# A nanobody against Methanolacinia ribonuclease P protein component 4

Target sequence: MAPRRNKNTERKIAEERIERLFEAAHTVYEKDPSLSGRYVILAIKIAMKYRVKIPDRYRHSYCRKCFSFFSPGNNTRTRINSGKVTLTCTNCGYIRRYPIKERR

Starting nanobody: QVQLQESGGGLVQAGGSLRLSCAASGNTFSWYNMGWYRQAPGKEREFVAAINDLGKRGYADSVKGRFTISRDNAKNTVYLQMNSLKPEDTAVYYCASFFWDYWGQGTQVTVSS

Folding the sequences together gives this model.
């Protein structure tokens, strides 16, 4: 048994599966949002199991509560007050606040 | 680190058109949600338009049908085509990346009556 040699291969396979799952989630989102959300959940589970990162491109592209992909102006409301962005997912009501980072 | 630079603002007569550009530099970041926001004097900054990584576009009600957002991923650039401009569109226009970590410095759009 050679588990250490297989871990690098397993991580690369996991990374490929995560990419394909997000692509599949994007493809089906408009026709079957529930299936899209299941693909996102599976990608997250794979990332946790094999200790690989969700690419930054995808990590903040979906609601953490309902797993809908954000489409500002359609299923999110964005408000900016006092140096903070408040994002509301209109599908499930989940709210997140982000500080606006100042550039120096 | 990513820097965003807006261009294309200016003075235009009511009914006219402008095209704003937002060029990203500093890395090969994929575009997720890129958007345009605007701030008129004495008002809070408000959402104008956004495009996500699927290419799905969204607009504020006040600009729908008049403004079009688009992107060119090869150039890392997002555009805002602004048609049928009205004096109430006068504002500083900002582009911003996903996470709202990165904002441009703004470009002034002034629409005269």
């Amino acid at each position: 048994m050679a588990p250490r040699r297989n871990k690098n291969t397993e991580r690369k396979i996991a990374e490929e599966r995560i990419e394909r799952l997000f692509e599949a989630a994007h493809t089906v989102y408009e026709k079957d949002p529930s299936l899209s959300g299941r693909y996102v959940i599976l990608a997250i589970k794979i990332a946790m199991k094999y200790r690989v990162k969700i690419p930054d491109r995808y990590r903040h592209s979906y609601c953490r509560k309902c797993f809908s992909f954000f489409s500002p102006g359609n299923n999110t409301r964005t408000r900016i007050n006092s140096g903070k962005v408040t994002l509301t997912c209109t599908n499930c009501g989940y709210i997140r606040r982000y500080p606006i980072k100042e550039r120096r | 680190q990513v820097q965003l630079q807006e261009s294309g603002g200016g003075l235009v007569q009511a009914g006219g058109s402008l095209r704003l550009s937002c060029a990203a530099s500093g890395n090969t970041f994929s575009w997720y949600n890129m958007g345009w926001y605007r701030q008129a004097p004495g008002k809070e900054r408000e959402f104008v338009a956004a495009i996500n990584d699927l290419g799905k576009r969204g607009y504020a009600d006040s600009v729908k049908g008049r403004f079009t957002i688009s992107r060119d991923n090869a150039k890392n650039t997002v555009y805002l085509q602004m048609n049928s401009l009205k004096p109430e569109d006068t504002a500083v226009y900002y582009c911003a990346s996903f996470f709202w970590d990165y904002w441009g410095q703004g470009t002034q759009v002034t629409v005269s009556s």

The site on ribonuclease P protein component 4 spanned helical residues (including E23, H26, R57 and Y58), loops (H60, S61, F69 to N74) and strands (T78, I80, V85, Y98). The starting nanobody's CDR1 and CDR2 met the helices and loops, while CDR3 and the framework reached the strands. Numbering is sequential along each chain, not by an antibody scheme. All structures and binding effects described here were computed, and none was measured.

## CDR1 and CDR2 at the helices and adjoining loops

The first variant, S30R with G58P, had a strongly negative predicted effect. No reliable pose emerged. Binder S30 had made no steady contact and G58 had grazed target P72 to N74, where a rigid proline may fit poorly.

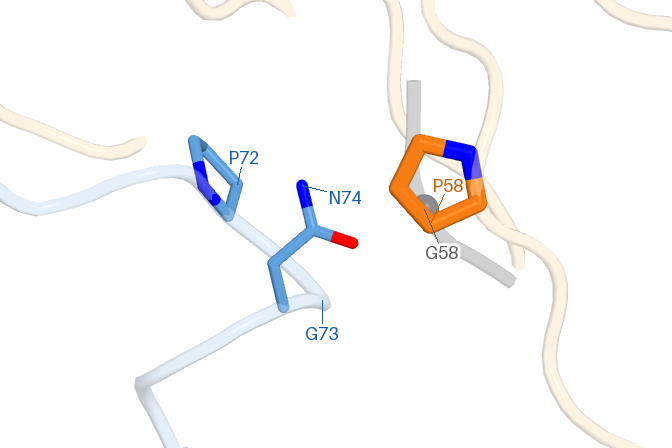
G58P beside target P72, G73 and N74, with the old side chain gray, the new one orange and target residues blue. Here and below, any dashes link polar atoms that lie close in one sampled model; the discussion ignores those that don't recur across predictions.

With S30Y, D53W, K56L and F98W, the modelled interaction weakened. The new tryptophans reached target Y58 and H60, but leucine could not keep binder K56's salt bridge to target E30. Binder N52 also lost its hydrogen bond to the target F70 backbone.

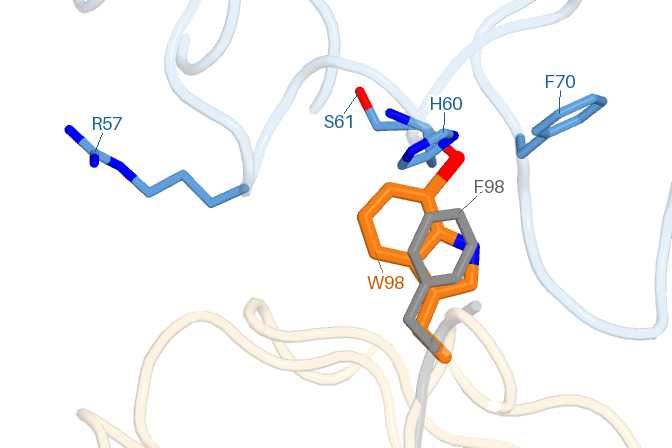
F98W with target R57, H60, S61 and F70.

Y32D with F99T was also negative in prediction. Aspartate lost the tyrosine's packing on target D56 and R57. Threonine still touched target H60, but the pose shifted and binder N52's hydrogen bond broke.

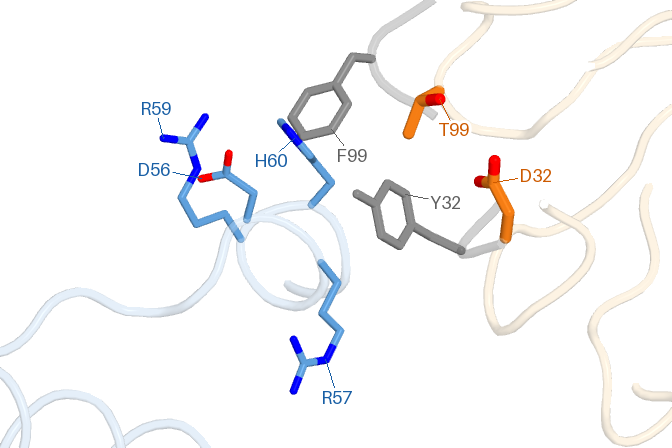
F99T and Y32D with target D56, R57, R59 and H60.

Combining L54M, G58E, Y59F and Y102K made the modelled interaction much weaker. Binder L54 had packed on target H26, and the other three had made little or no contact. Without a dependable pose, the cause remained open.

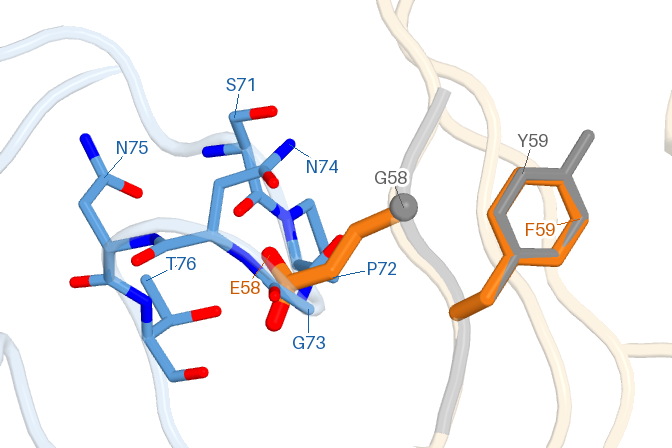
G58E and Y59F, laid onto the earlier pose, beside target S71 to T76.

Y32D paired with D53G had a negative predicted effect. Neither new residue held a steady contact, so removing the ring again cost the packing on target D56 and R57. Binder F47 also left target P72.

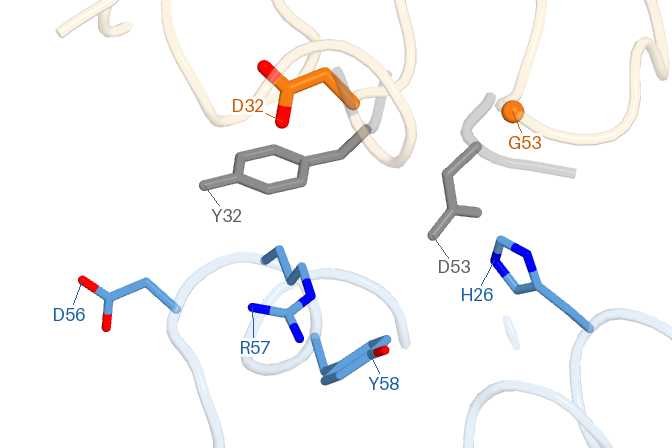
Y32D and D53G with target H26, D56, R57 and Y58.

For L54A, K56Q and D101Q, the predicted effect was strongly negative. The short alanine only brushed target H26, and neutral Q56 exchanged the salt bridge to target E30 for packing on target S71. Binder Q101 stayed against target K101.

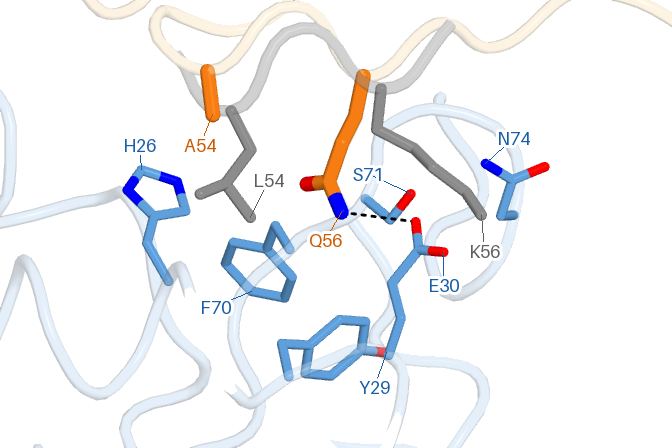
K56Q and L54A with target H26, Y29, E30, F70, S71 and N74.

S30T, Y32R, N33G and F99T together weakened the modelled interaction. In a shifted pose, binder R32 hardly reached the target, and binder N52 and F98 both lost target F70. A new salt bridge from binder E44 to target R79 apparently did not compensate.

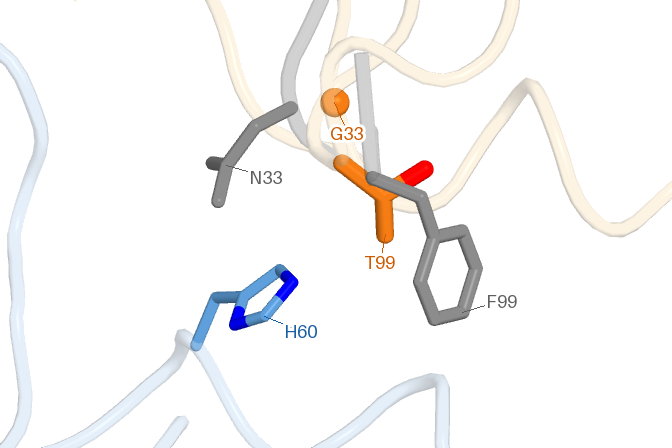
F99T and N33G, with the old binder laid onto the new pose and target H60 drawn.

The variant carrying N52Y, F98L and D101S was predicted to interact far more weakly. It had no reliable pose. Binder N52 and F98 had both engaged target F70, so changing them together may have disturbed that patch.

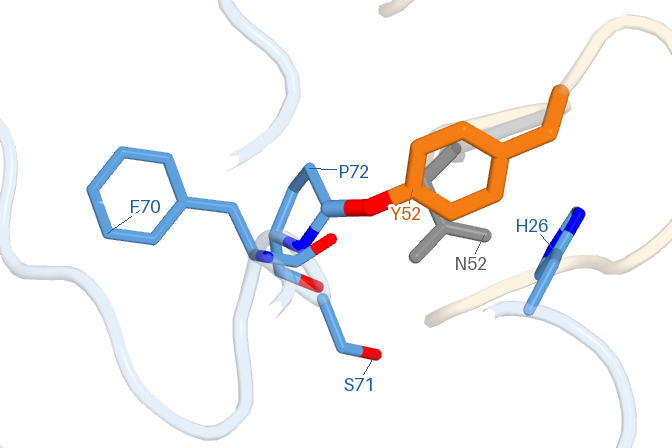
N52Y with target H26, F70, S71 and P72.

## CDR3 and its neighbours across the strands and loops

Y32K, L54T, Y59Q and W100F produced a large negative predicted effect. Binder K32 gained a salt bridge to target E23, and T54 a hydrogen bond to target E30. However, the smaller ring at binder position 100 no longer reached target L87, and binder N52's hydrogen bond was lost.

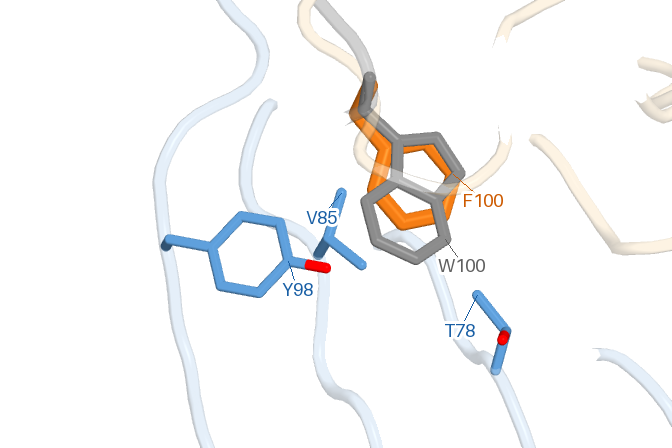
W100F with target T78, V85 and Y98, the old binder laid onto the new pose.

The modelled interaction was also much weaker with D53M, R57S, Y59K and D101N. Binder M53 packed on target S61 and F69, S57 retained a backbone hydrogen bond to target N74, and N101 bonded to the target backbone. The pose moved, though, separating binder F47, F98 and W100 from target P72, F70 and T78, respectively.

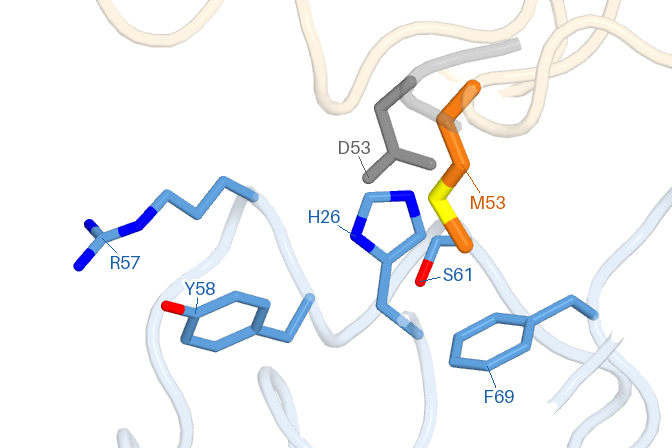
D53M with target H26, R57, Y58, S61 and F69.

Y32V, G58N, F98G and W100P had a positive predicted effect and were carried forward as the running best. Binder V32 and G98 made little contact, but N58 hydrogen-bonded to target S71 and the P72 backbone. Binder P100 kept the packing on target T78 and added a backbone hydrogen bond to target Y98.

In the shifted pose, binder W31 met target H26, Y58 and F69, and binder F99 lay against target H60, S61, F69, F70 and P72. Removing bulky rings may have let CDR3 settle differently, although no substitution was isolated.

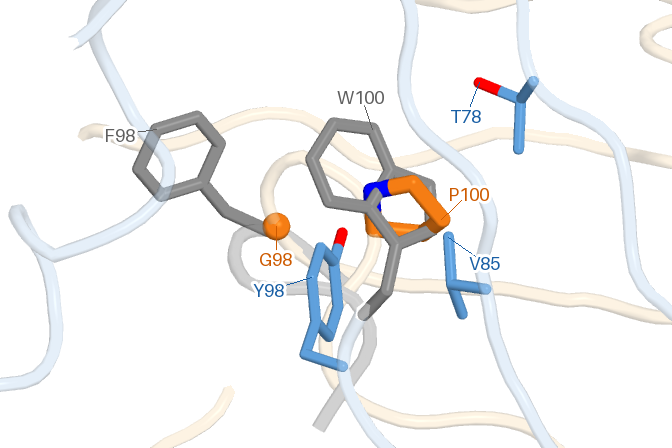
W100P and F98G with target T78, V85 and Y98, the old binder laid onto the new pose.

On this background, D53T, F99L, P100M and D101W greatly weakened the modelled interaction. No credible pose remained. The substitutions replaced the F99 ring, the proline, and two aspartates that had hydrogen-bonded to target H26 and H60.

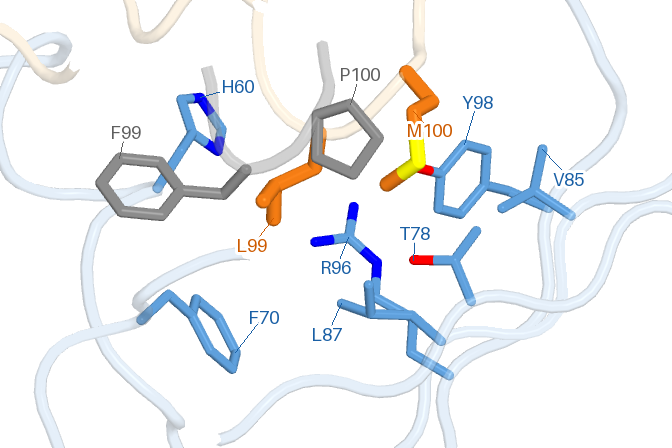
F99L and P100M with target H60, F70, T78, V85, L87, R96 and Y98.

F99M with P100R was strongly negative in prediction. Both new residues contacted target Y98, but methionine lost the phenylalanine's broad packing, and binder D101 lost its hydrogen bond to target H60. Flexible side chains seemed poor replacements for this ring and proline.

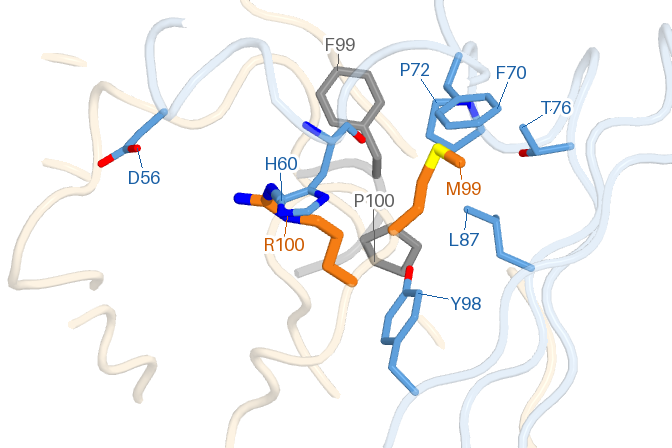
F99M and P100R with target D56, H60, F70, P72, T76, L87 and Y98.

With W31L and N58G, the modelled interaction grew stronger, and the variant became the running best. Binder L31 made no steady contact, and the restored glycine gave up the asparagine's hydrogen bonds. Binder F29, however, now packed on target F22, Y58 and S61, possibly using room vacated by the tryptophan.

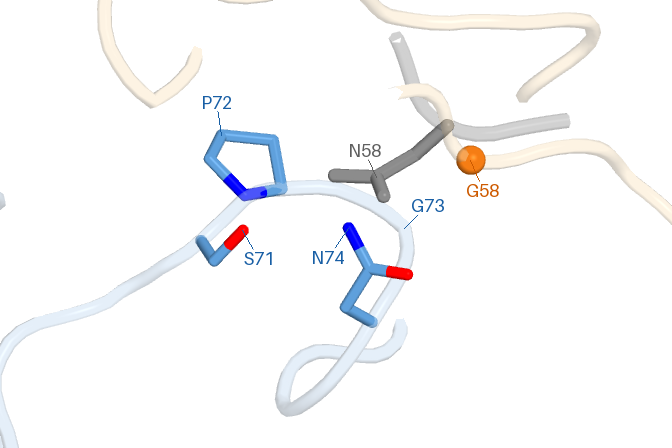
N58G with target S71, P72, G73 and N74.

N33G, L54I, D101L and Y102E had a strongly negative predicted effect. No pose could be trusted. Glycine removed a side chain that had packed on target P72, and leucine could not reproduce binder D101's hydrogen bond to target H60.

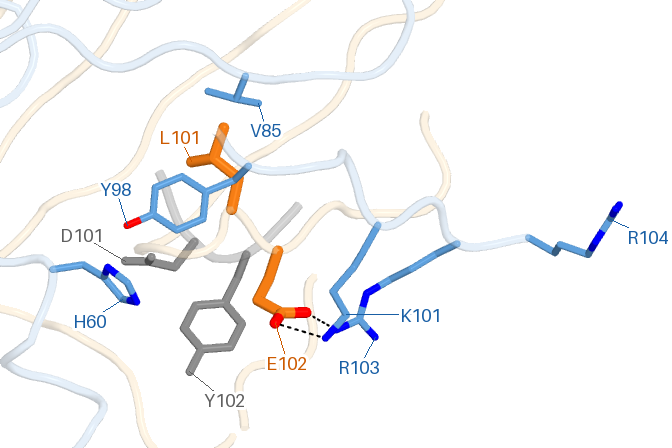
D101L and Y102E with target H60, V85, Y98, K101, R103 and R104.

L54N, K56R, F99Y and P100Y left the modelled interaction far weaker. Again there was no reliable pose. Binder P100 had packed on target T78 and V85, and a bulky tyrosine there may have disrupted CDR3, but the four changes could not be separated.

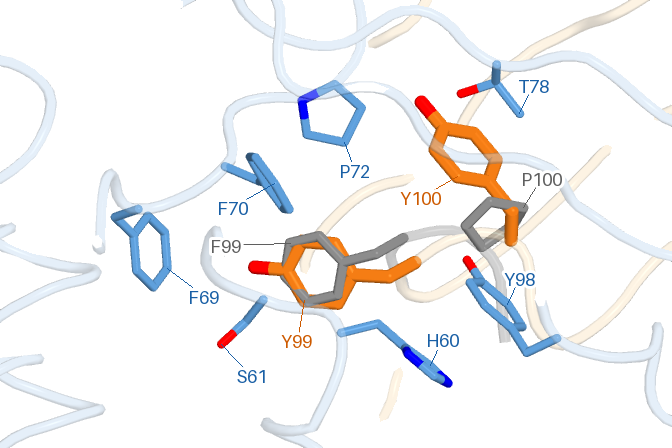
F99Y and P100Y with target H60, S61, F69, F70, P72, T78 and Y98.

For D101E with Y102D, the predicted effect was large and negative. Binder D102 formed a salt bridge with target K101, but the longer E101 lost the hydrogen bond to target H60. Binder F29 also withdrew from target F22, R57 and Y58. Matching a charge was evidently not enough.

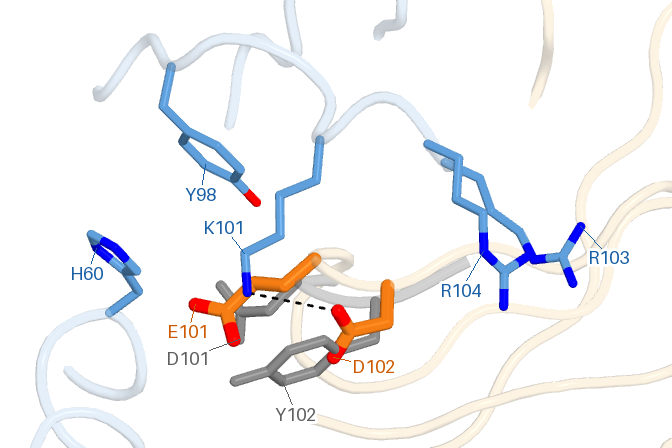
D101E and Y102D with target H60, Y98, K101, R103 and R104.

V32Y, A50Y and F99Y strengthened the modelled interaction and were kept. Binder Y32 retained valine's contact with target H26 and added a hydrogen bond to target E23. Binder Y50 extended alanine's packing on target P72 to G73. Binder Y99 kept most of the phenylalanine's contacts and added a hydrogen bond to the target F70 backbone. The earlier loss with F99Y therefore probably involved its accompanying substitutions.

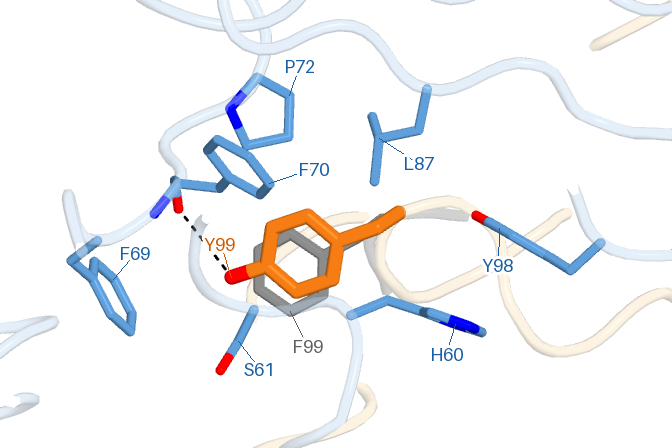
F99Y with target H60, S61, F69, F70, P72, L87 and Y98.

## The complete interface

That last variant was the overall best, with a confidently modelled interface and a predicted interaction far stronger than at the start. It differed by W31L, A50Y, F98G, F99Y and W100P, positions 32 and 58 having reverted.

Final nanobody: QVQLQESGGGLVQAGGSLRLSCAASGNTFSLYNMGWYRQAPGKEREFVAYINDLGKRGYADSVKGRFTISRDNAKNTVYLQMNSLKPEDTAVYYCASGYPDYWGQGTQVTVSS

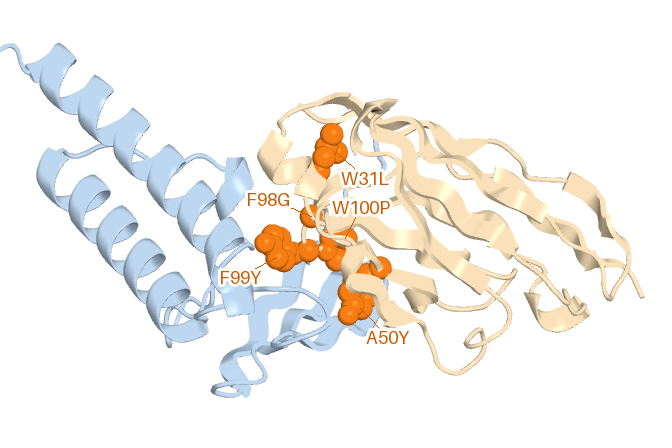
The final complex, with the target pale blue, the binder pale orange and side chains that differ from the start as orange spheres.

The predictions favored an aromatic ring at binder position 99, against target H60, S61, F70 and P72, flanked by G98 and P100 and with backbone hydrogen bonds to target Y98. They also favored rings at binder 29 for target F22, Y58 and F69, at 32 for target E23 and H26, and at 50 for target P72 and G73. Short aspartates at binder 53 and 101 suited target H26 and H60, while framework Y37, R45 and W103 covered target I80.

Because substitutions always came in groups, these preferences remain inferences. The predictions argued against non-aromatic residues at binder 99, proline or glutamate at 58, replacing D53, K56 or D101, and adding a salt bridge at the expense of existing packing.